# A Nanobody Paratope on a Lysine-Rich Helix

## The starting design and its footprint

The target is a DUF465 domain-containing protein from Alphaproteobacteria; DUF marks a domain of unknown function. The binder is a nanobody, and both chains are numbered sequentially from their first residue, not by an antibody scheme.

Target sequence: MAFLHHRSIRAGDERRLPMSLNGRISELSAKHRNLDEKISDEQKRPSADGLVLKDLKRQKLKVKEQLRHLKVS

Starting nanobody sequence: QVQLQESGGGLVQPGGSLRLSCAASGDVSSIQMVGWYRQSPGKQRELVATIDDDGYTAHVYSVKGRFTISRENAKNAWYLQMNSLKPEDTGVYYCHAALSGDRESWGQGTQVTVSS

Structure prediction before any mutation:
């Protein structure tokens, strides 16, 4: 563990450049977490047919598939 | 090329319990999420619960606290434990699998009837 080297990370530069692989993974991971929050919220609502929940789950699966593709390649 | 087969449906009294099973065969490694859906007479098929391949579960509000979706240690079977059953839970219950590449598979359905 290299504890003495943690002081100089410049995360902001990646946000201003063409999307790096790490930047794309970070963006998709954030979208995945956002979809999990929306799914949790939708479960608390009385819904007659669950159509919104179904749509959110489908969106989440697409993001997960994109992440798997990027991490394998 | 995933086949799903449901079992465990039947006739029960209000307040009773049933456990539905869904067995998968074929290209089971392509399964990304399994869900249970139900269809009451005169209504559209509606989501009941899901479980993702990473273990996240979701249940619709009307079954929260009464139904529990789960997965067997082997990756080929899923369950819906249904407790405190009500007449409103009557319907045909379908297992659904979301597969890689935006594909999906449905089982044939199993009848659940909650009646005195």
């Amino acid at each position: 563990m290299a504890f003495l080297h943690h002081r100089s990370i410049r995360a902001g530069d990646e946000r201003r450049l063409p999307m790096s692989l790490n930047g794309r993974i970070s963006e998709l991971s954030a979208k995945h977490r956002n979809l999990d929050e929306k799914i949790s919220d939708e479960q608390k609502r009385p819904s007659a047919d669950g159509l919104v929940l179904k749509d959110l789950k489908r969106q989440k699966l697409k993001v997960k598939e994109q992440l798997r593709h990027l991490k394998v390649s | 090329q995933v086949q799903l087969q449901e079992s465990g449906g039947g006739l029960v009294q209000p307040g009773g319990s049933l456990r539905l099973s869904c067995a998968a065969s074929g290209d089971v490694s392509s399964i990304q999420m399994v869900g249970w859906y139900r269809q009451s007479p005169g209504k559209q098929r509606e989501l009941v619960a899901t479980i993702d391949d990473d273990g996240y579960t979701a249940h619709v509000y009307s079954v929260k606290g009464r139904f529990t979706i789960s997965r067997e240690n082997a990756k080929n079977a899923w369950y819906l434990q249904m407790n405190s059953l009500k007449p409103e839970d009557t319907g045909v219950y379908y297992c659904h699998a979301a597969l890689s590449g935006d594909r999906e598979s449905w089982g044939q359905g199993t009848q659940v009837t909650v009646s005195s």

The nanobody lies along a target helix whose exposed face is crowded with basic residues, among them Lys57, Lys60, Lys64 and Arg68. In CDR2, binder residues Asp52, Asp53 and Asp54 form salt bridges with this basic strip. Thr50 hydrogen-bonds to Lys57, Ala58 rests against Gln43, and the backbone of His59 hydrogen-bonds to Gln43. In CDR1, Met33 packs against Lys57 and Leu61. Framework residues Tyr37, Glu46, Leu47 and Tyr61 cover Lys54, Asp49, Leu53 and the Lys44 to Pro46 stretch respectively. In CDR3, the backbone of Gly101 hydrogen-bonds to Glu65, while Asp102 sits uncomfortably near that same acidic residue.

All structures here are computed, and every effect is read from a structure prediction model's score for the interface, without experimental confirmation. Each candidate is compared with the incumbent, the best design so far, and replaces it only if it is predicted to be superior.

## CDR2 over the basic strip

The first candidate carries aspartate 52 to serine. In the incumbent, Asp52 forms salt bridges with target residues Lys57, Lys60 and Lys64. The mutation is predicted to be strongly deleterious, and the incumbent stands. The model offers no reliable placement for Ser52, so its contacts cannot be described; the likely reason is that serine is neutral and cannot replace a charge facing three lysines.

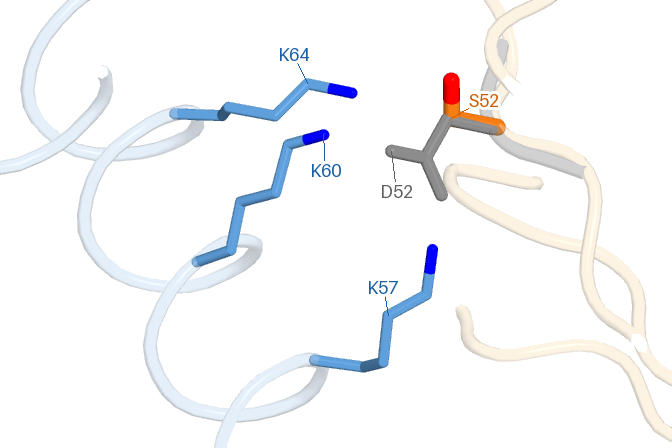
Aspartate 52 to serine, laid onto the earlier design's pose, with the old side chain in gray, the new one in orange and target residues Lys57, Lys60 and Lys64 in blue. Here and below, any dashes link polar atoms that lie close in one sampled model; the text counts only contacts that most of the models share.

The next candidate changes tyrosine 56 to arginine. Tyr56 lies at the edge of the interface, making only slight contact with Asp36 and Lys60 of the target. By the model, the variant is far less likely to bind, and it is not carried forward. Its pose is too uncertain to read, but a positive charge brought close to Lys60 probably meets repulsion.

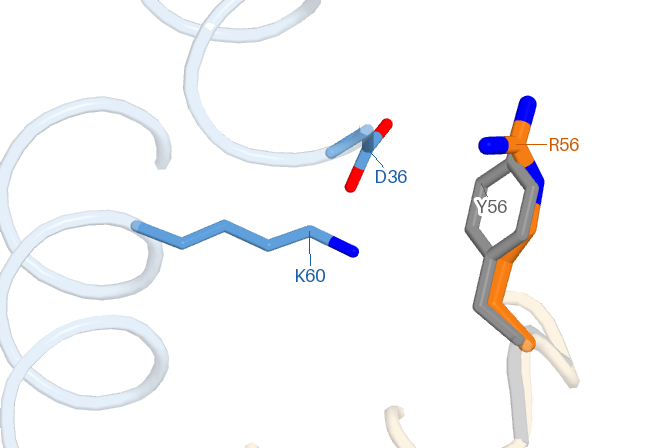
Tyrosine 56 to arginine, laid onto the earlier design's pose, near target residues Asp36 and Lys60.

Three CDR2 mutations then arrive together: aspartate 54 to glutamate, tyrosine 56 to leucine and threonine 57 to tyrosine. Asp54 holds a salt bridge with Lys64, Tyr56 grazes Asp36 and Lys60, and Thr57 has a marginal contact with Gln43. The combination is far inferior by the score, leaving the incumbent in place. Without a dependable pose, the loss cannot be divided among the three, although glutamate at 54 does keep the negative charge.

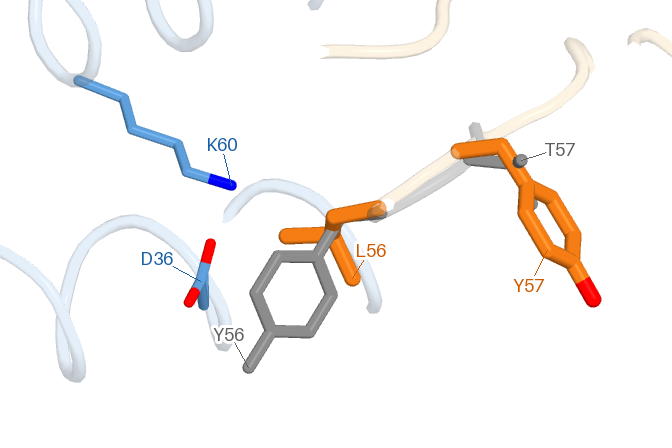
Tyrosine 56 to leucine and threonine 57 to tyrosine, laid onto the earlier design's pose, near target residues Asp36 and Lys60.

## The CDR1 edge and the aspartate run

Attention moves to CDR1 with glutamine 32 to asparagine. Gln32 sits loosely beside target residues Leu61, Glu65 and Arg68. The mutation is predicted to be neutral, so the incumbent is retained. Asn32 does gain a hydrogen bond to Arg68, and the side chain of Tyr56 gains one to the backbone of Asp36. These polar contacts may simply add little at the edge of the interface.

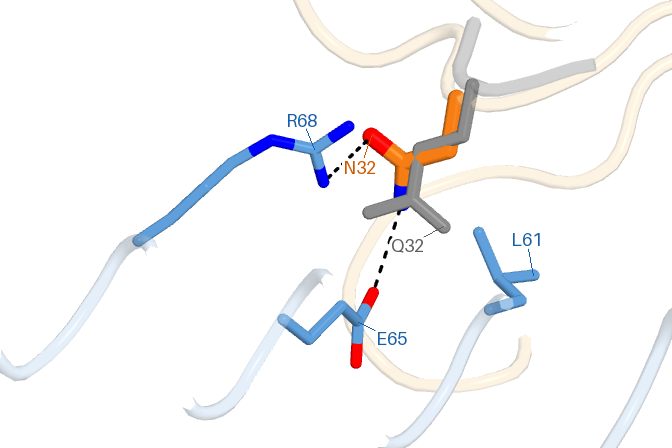
Glutamine 32 to asparagine, near target residues Leu61, Glu65 and Arg68.

The next candidate alters the whole acidic run: aspartate 52 to asparagine, aspartate 53 to alanine and aspartate 54 to glutamate. Between them, the three aspartates reach Lys57, Lys60, Lys64 and Arg68. This set is expected to reduce affinity severely, and it is set aside. No confident arrangement emerges for the new residues. Two of the three negative charges are gone, which plausibly weakens the attraction to the basic strip, but the individual contributions remain unresolved.

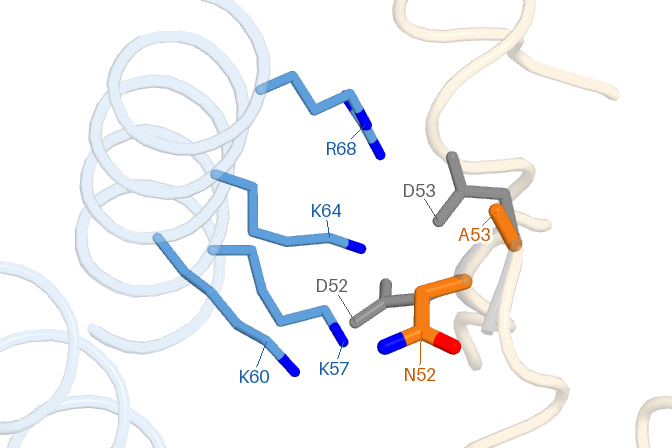
Aspartate 52 to asparagine and aspartate 53 to alanine, laid onto the earlier design's pose, near target residues Lys57, Lys60, Lys64 and Arg68.

A single mutation isolates the middle position: aspartate 53 to asparagine. Asp53 bridges Lys64 and Arg68. Here too the effect is predicted to be strongly deleterious, and the design does not advance. The model cannot settle the contacts of Asn53. Since asparagine is close to aspartate in size, the missing charge is the likelier cause.

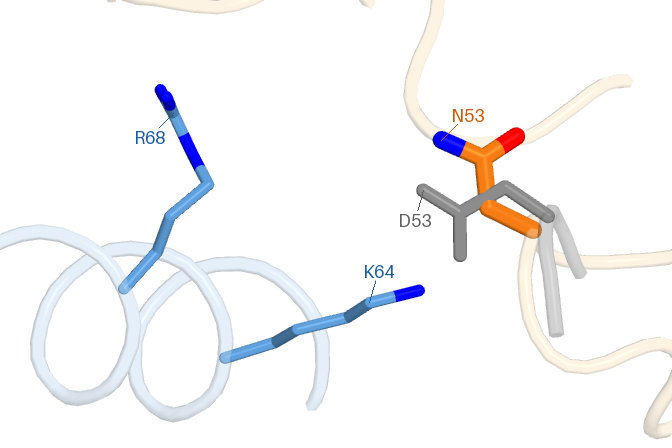
Aspartate 53 to asparagine, near target residues Lys64 and Arg68.

Another candidate spans all three CDRs, with glutamine 32 to leucine, alanine 58 to serine and aspartate 102 to asparagine. Gln32 lies loosely by Leu61, Glu65 and Arg68; Ala58 packs against Gln43; Asp102 has its like-charged neighbor, Glu65. The triple mutant is much less likely to bind, by the model, so the incumbent survives. Removing the charge at 102 might have been expected to relieve repulsion, yet any such gain does not rescue the set. The pose is unreliable, and no single change can be blamed.

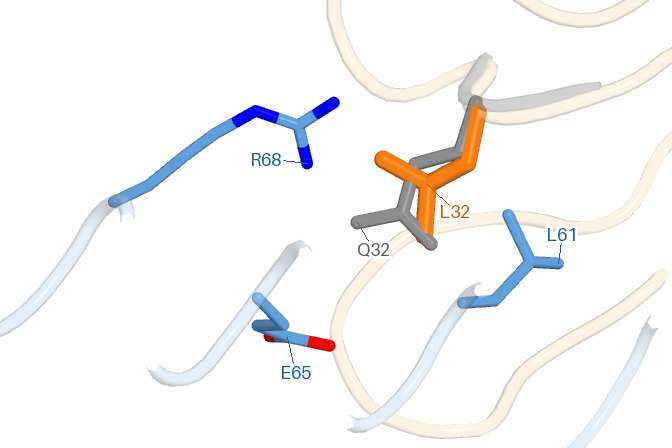
Glutamine 32 to leucine, laid onto the earlier design's pose, near target residues Leu61, Glu65 and Arg68.

Aspartate 54 to alanine tests the end of the acidic run alone. Asp54 forms a salt bridge with Lys64. The result is far inferior by the score, and the aspartate stays. Ala54 has no trustworthy placement, but its small, uncharged side chain cannot form a salt bridge with the lysine, which probably accounts for much of the loss.

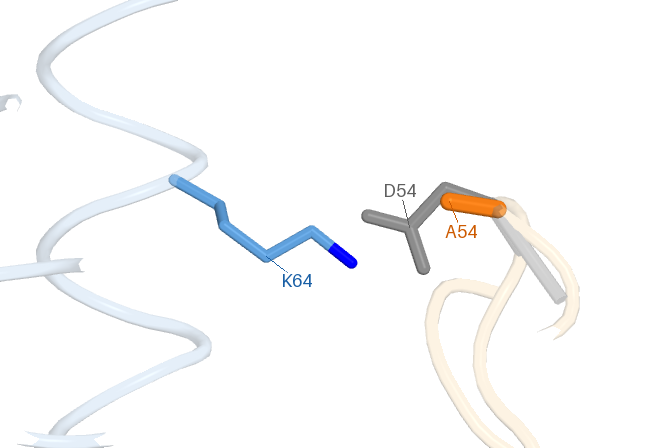
Aspartate 54 to alanine, laid onto the earlier design's pose, near target residue Lys64.

## Position 33 and the glutamine 43 contact

Two mutations come next: methionine 33 to glutamate in CDR1 and histidine 59 to serine in CDR2. Met33 packs on Lys57 and Leu61, while the backbone of His59 hydrogen-bonds to Gln43. Together they are predicted to be beneficial, and this candidate becomes the incumbent. Glu33 forms a salt bridge with Lys57 and still packs on Leu61; Ser59 keeps the backbone hydrogen bond. Ala58 now touches Lys57, Asp52 gives up its bridge to that lysine, and Asp102 is no longer close to Glu65. The new charge pairing at 33 is a plausible source of the gain, though the two mutations are not separated.

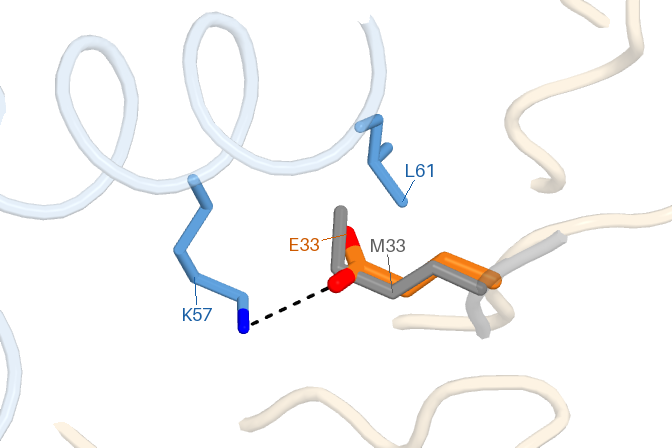
Methionine 33 to glutamate, near target residues Lys57 and Leu61.

From this new incumbent, serine 59 is changed to asparagine. Ser59 contributes its backbone hydrogen bond to Gln43. The mutation is expected to reduce affinity, plainly but not drastically, and serine is kept. Asn59 makes the same backbone hydrogen bond, so the listed contacts do not explain the drop.

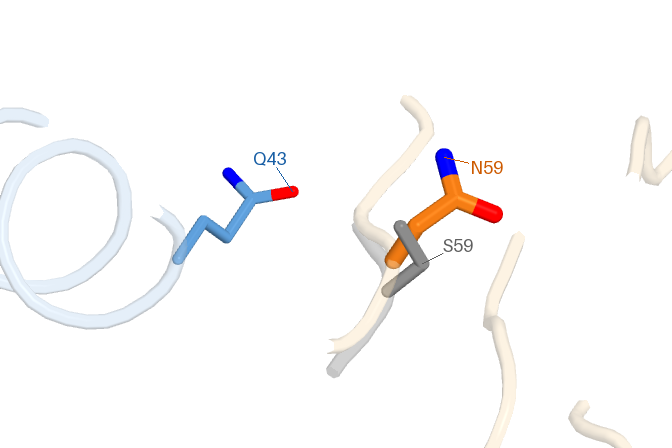
Serine 59 to asparagine, near target residue Gln43.

## Around lysine 57

The next candidate combines glutamate 33 to lysine, threonine 50 to asparagine and alanine 58 to asparagine. All three positions meet Lys57: Glu33 by a salt bridge, Thr50 by a hydrogen bond and packing, and Ala58 by packing that also reaches Gln43. The combination is predicted to be severely deleterious and is dropped. Its contacts cannot be read with confidence. Lysine at 33 would set like charge against Lys57, a probable handicap, but the other two changes may also contribute.

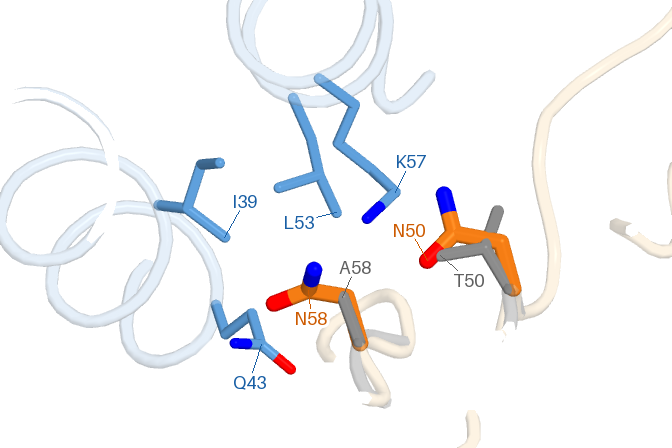
Alanine 58 to asparagine and threonine 50 to asparagine, laid onto the earlier design's pose, near target residues Ile39, Gln43, Leu53 and Lys57.

Aspartate 52 to glutamate is then paired with aspartate 53 to alanine. In this incumbent, Asp52 bridges Lys60 and Lys64, and Asp53 bridges Lys64 and Arg68. The pair is far less likely to bind, by the model, and the incumbent is unchanged. Neither new residue has a dependable pose. Losing the charge at 53 is the simplest explanation, in keeping with the asparagine result there, but the longer glutamate could also fit poorly.

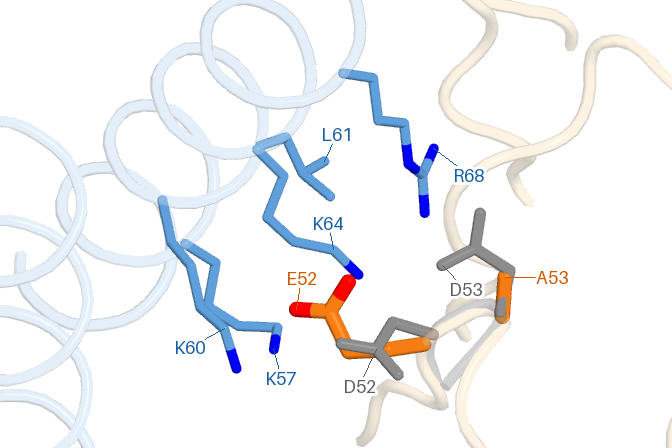
Aspartate 52 to glutamate and aspartate 53 to alanine, laid onto the earlier design's pose, near target residues Lys57, Lys60, Leu61, Lys64 and Arg68.

Alanine 58 to glycine comes with serine 100 to asparagine in CDR3. Ala58 packs against Gln43 and Lys57, whereas Ser100 is only loosely near Glu65. By the score the double mutant is much inferior, and it goes no further. The prediction leaves the new contacts undefined. Glycine has no side chain to fill the space of alanine's methyl group, which may matter, but the change at 100 is not excluded.

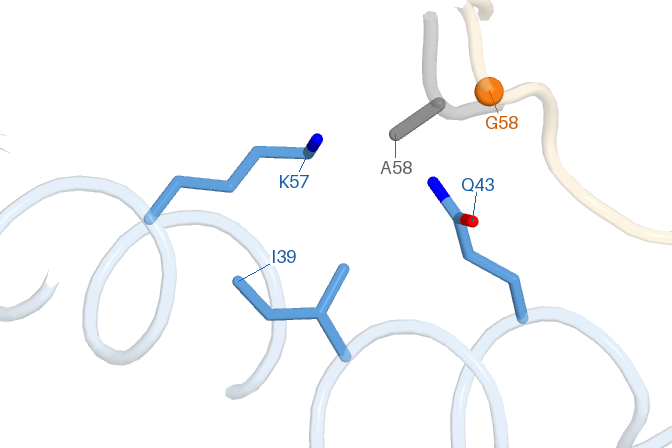
Alanine 58 to glycine, near target residues Ile39, Gln43 and Lys57.

## Lysine 60 and the rim of CDR2

Position 56 returns with tyrosine 56 to aspartate as the only mutation. Tyr56 has just a slight contact with Lys60. The change is expected to enhance affinity, and the candidate takes over as incumbent. Asp56 forms a salt bridge with Lys60, while Thr50 loses its hydrogen bond to Lys57 and its packing there. A negative charge beside a lysine is the likely benefit, just as arginine's positive charge is a likely fault at the same position.

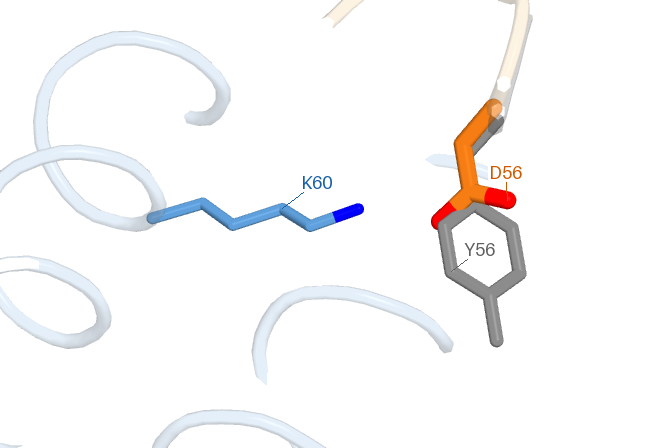
Tyrosine 56 to aspartate, near target residue Lys60.

Another triple mutant follows: glutamate 33 to arginine, serine 59 to valine and serine 100 to isoleucine. Glu33 pairs with Lys57 and packs on Leu61, Ser59 supplies the backbone hydrogen bond to Gln43, and Ser100 lies near Glu65 without firm contact. The set is predicted to be strongly deleterious, so none of it is kept. No clear pose is available. Arginine at 33 again places positive charge by Lys57, a plausible but unisolated cause.

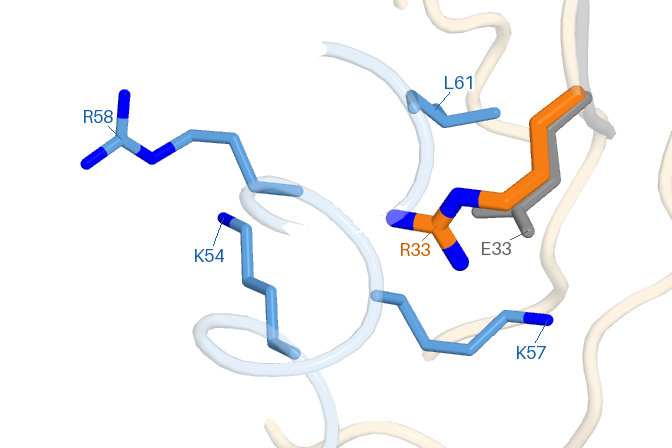
Glutamate 33 to arginine, laid onto the earlier design's pose, near target residues Lys54, Lys57, Arg58 and Leu61.

## The CDR3 flank and its neighbors

Threonine 50 to valine, serine 100 to threonine and aspartate 102 to glutamate form the next candidate. Thr50 now only skirts Lys57, Ser100 remains loosely near Glu65, and Asp102 has come to bridge Arg58 and Lys62. The outcome is neutral by the model, and the incumbent is not replaced. Val50 packs on Lys57, but Ala58 loses its packing there; Thr100 is as loosely placed as serine was; Glu102 keeps Lys62 but not Arg58. These small gains and losses may offset one another.

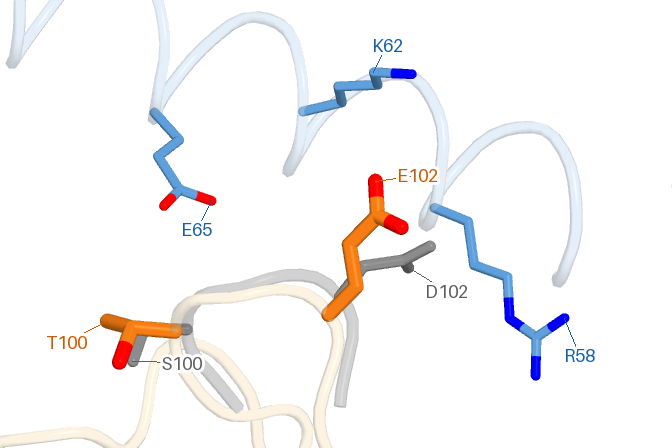
Aspartate 102 to glutamate and serine 100 to threonine, near target residues Arg58, Lys62 and Glu65.

The acidic run is altered again by aspartate 53 to asparagine with aspartate 54 to glycine. Both aspartates form salt bridges with Lys64. The double mutant is far less likely to bind, by the model, and both aspartates remain. The new residues cannot be placed reliably, but two negative charges facing a lysine have been removed, the probable reason for the loss.

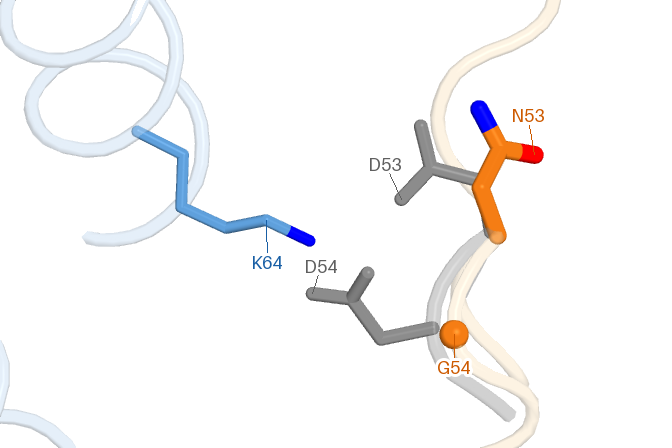
Aspartate 53 to asparagine and aspartate 54 to glycine, laid onto the earlier design's pose, near target residue Lys64.

Next, serine 59 to histidine restores the original residue, alongside alanine 98 to threonine and serine 100 to arginine. Ser59 offers its backbone hydrogen bond to Gln43, Ala98 sits lightly by Leu61, and Ser100 lies near Glu65. This candidate is predicted to be superior and becomes the incumbent. His59 keeps the backbone hydrogen bond, Thr98 packs on Leu61, and Arg100 still makes no firm contact with Glu65. Elsewhere, Glu33 adds packing on Lys57, Ala58 adds packing on Leu53, and the backbone of Asp56 hydrogen-bonds to Lys57, while Gly101 loses its hydrogen bond to Glu65. The fuller packing may explain the gain, but the three mutations cannot be ranked.

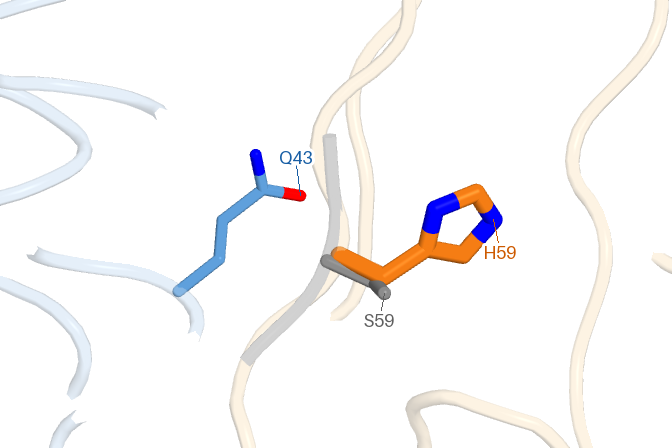
Serine 59 to histidine, near target residue Gln43.

## The final design and what this target wants

This last incumbent is the best design overall, predicted to be far superior to the starting nanobody. It differs from it at four positions: Glu33, Asp56, Thr98 and Arg100. Confidence in its modelled interface is moderate.

Final nanobody sequence: QVQLQESGGGLVQPGGSLRLSCAASGDVSSIQEVGWYRQSPGKQRELVATIDDDGDTAHVYSVKGRFTISRENAKNAWYLQMNSLKPEDTGVYYCHATLRGDRESWGQGTQVTVSS

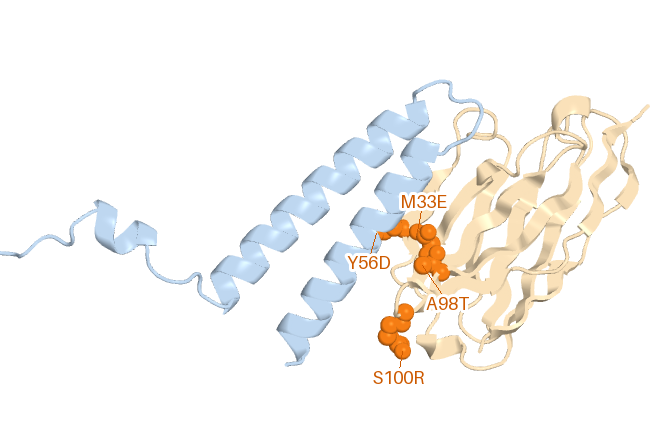
The whole final complex, with the target in pale blue, the binder in pale orange and the side chains that differ from the start shown as orange spheres.

The predictions favor, above all, a negatively charged CDR2 against the target's basic helix. Aspartates at 52, 53 and 54 carry this part of the interface: replacing any one of them alone with a neutral residue is strongly deleterious by the model. Glutamate at 52 or 54 appears only in failing combinations, so its own effect is unknown. Position 56 favors aspartate, which pairs with Lys60, and disfavors arginine, with both effects seen in single mutants.

At position 33, the predictions favor glutamate beside Lys57 and Leu61. Lysine and arginine there occur only in failing sets, as expected from like-charge repulsion but not proven by isolation. Small alanine suits position 58, between Gln43, Leu53 and Lys57; serine, asparagine and glycine all appear in poor candidates, always with other changes. Position 59 keeps its backbone hydrogen bond as histidine, serine or asparagine, yet asparagine scores worse than serine, so that bond alone is no guide to choosing the side chain.

The CDR3 lessons are softer. An acidic residue at 102 can pair with Lys62, and aspartate also reaches Arg58. Threonine at 98 offers packing on Leu61, but its benefit is not separated from the changes at 59 and 100. The framework contacts of Tyr37, Glu46, Leu47 and Tyr61 persist in the final design but are never mutated, so their importance remains untested. For this surface, the predictions favor placing acidic side chains opposite the lysines, keeping compact packing around them, and avoiding added positive charge near Lys57 and Lys60.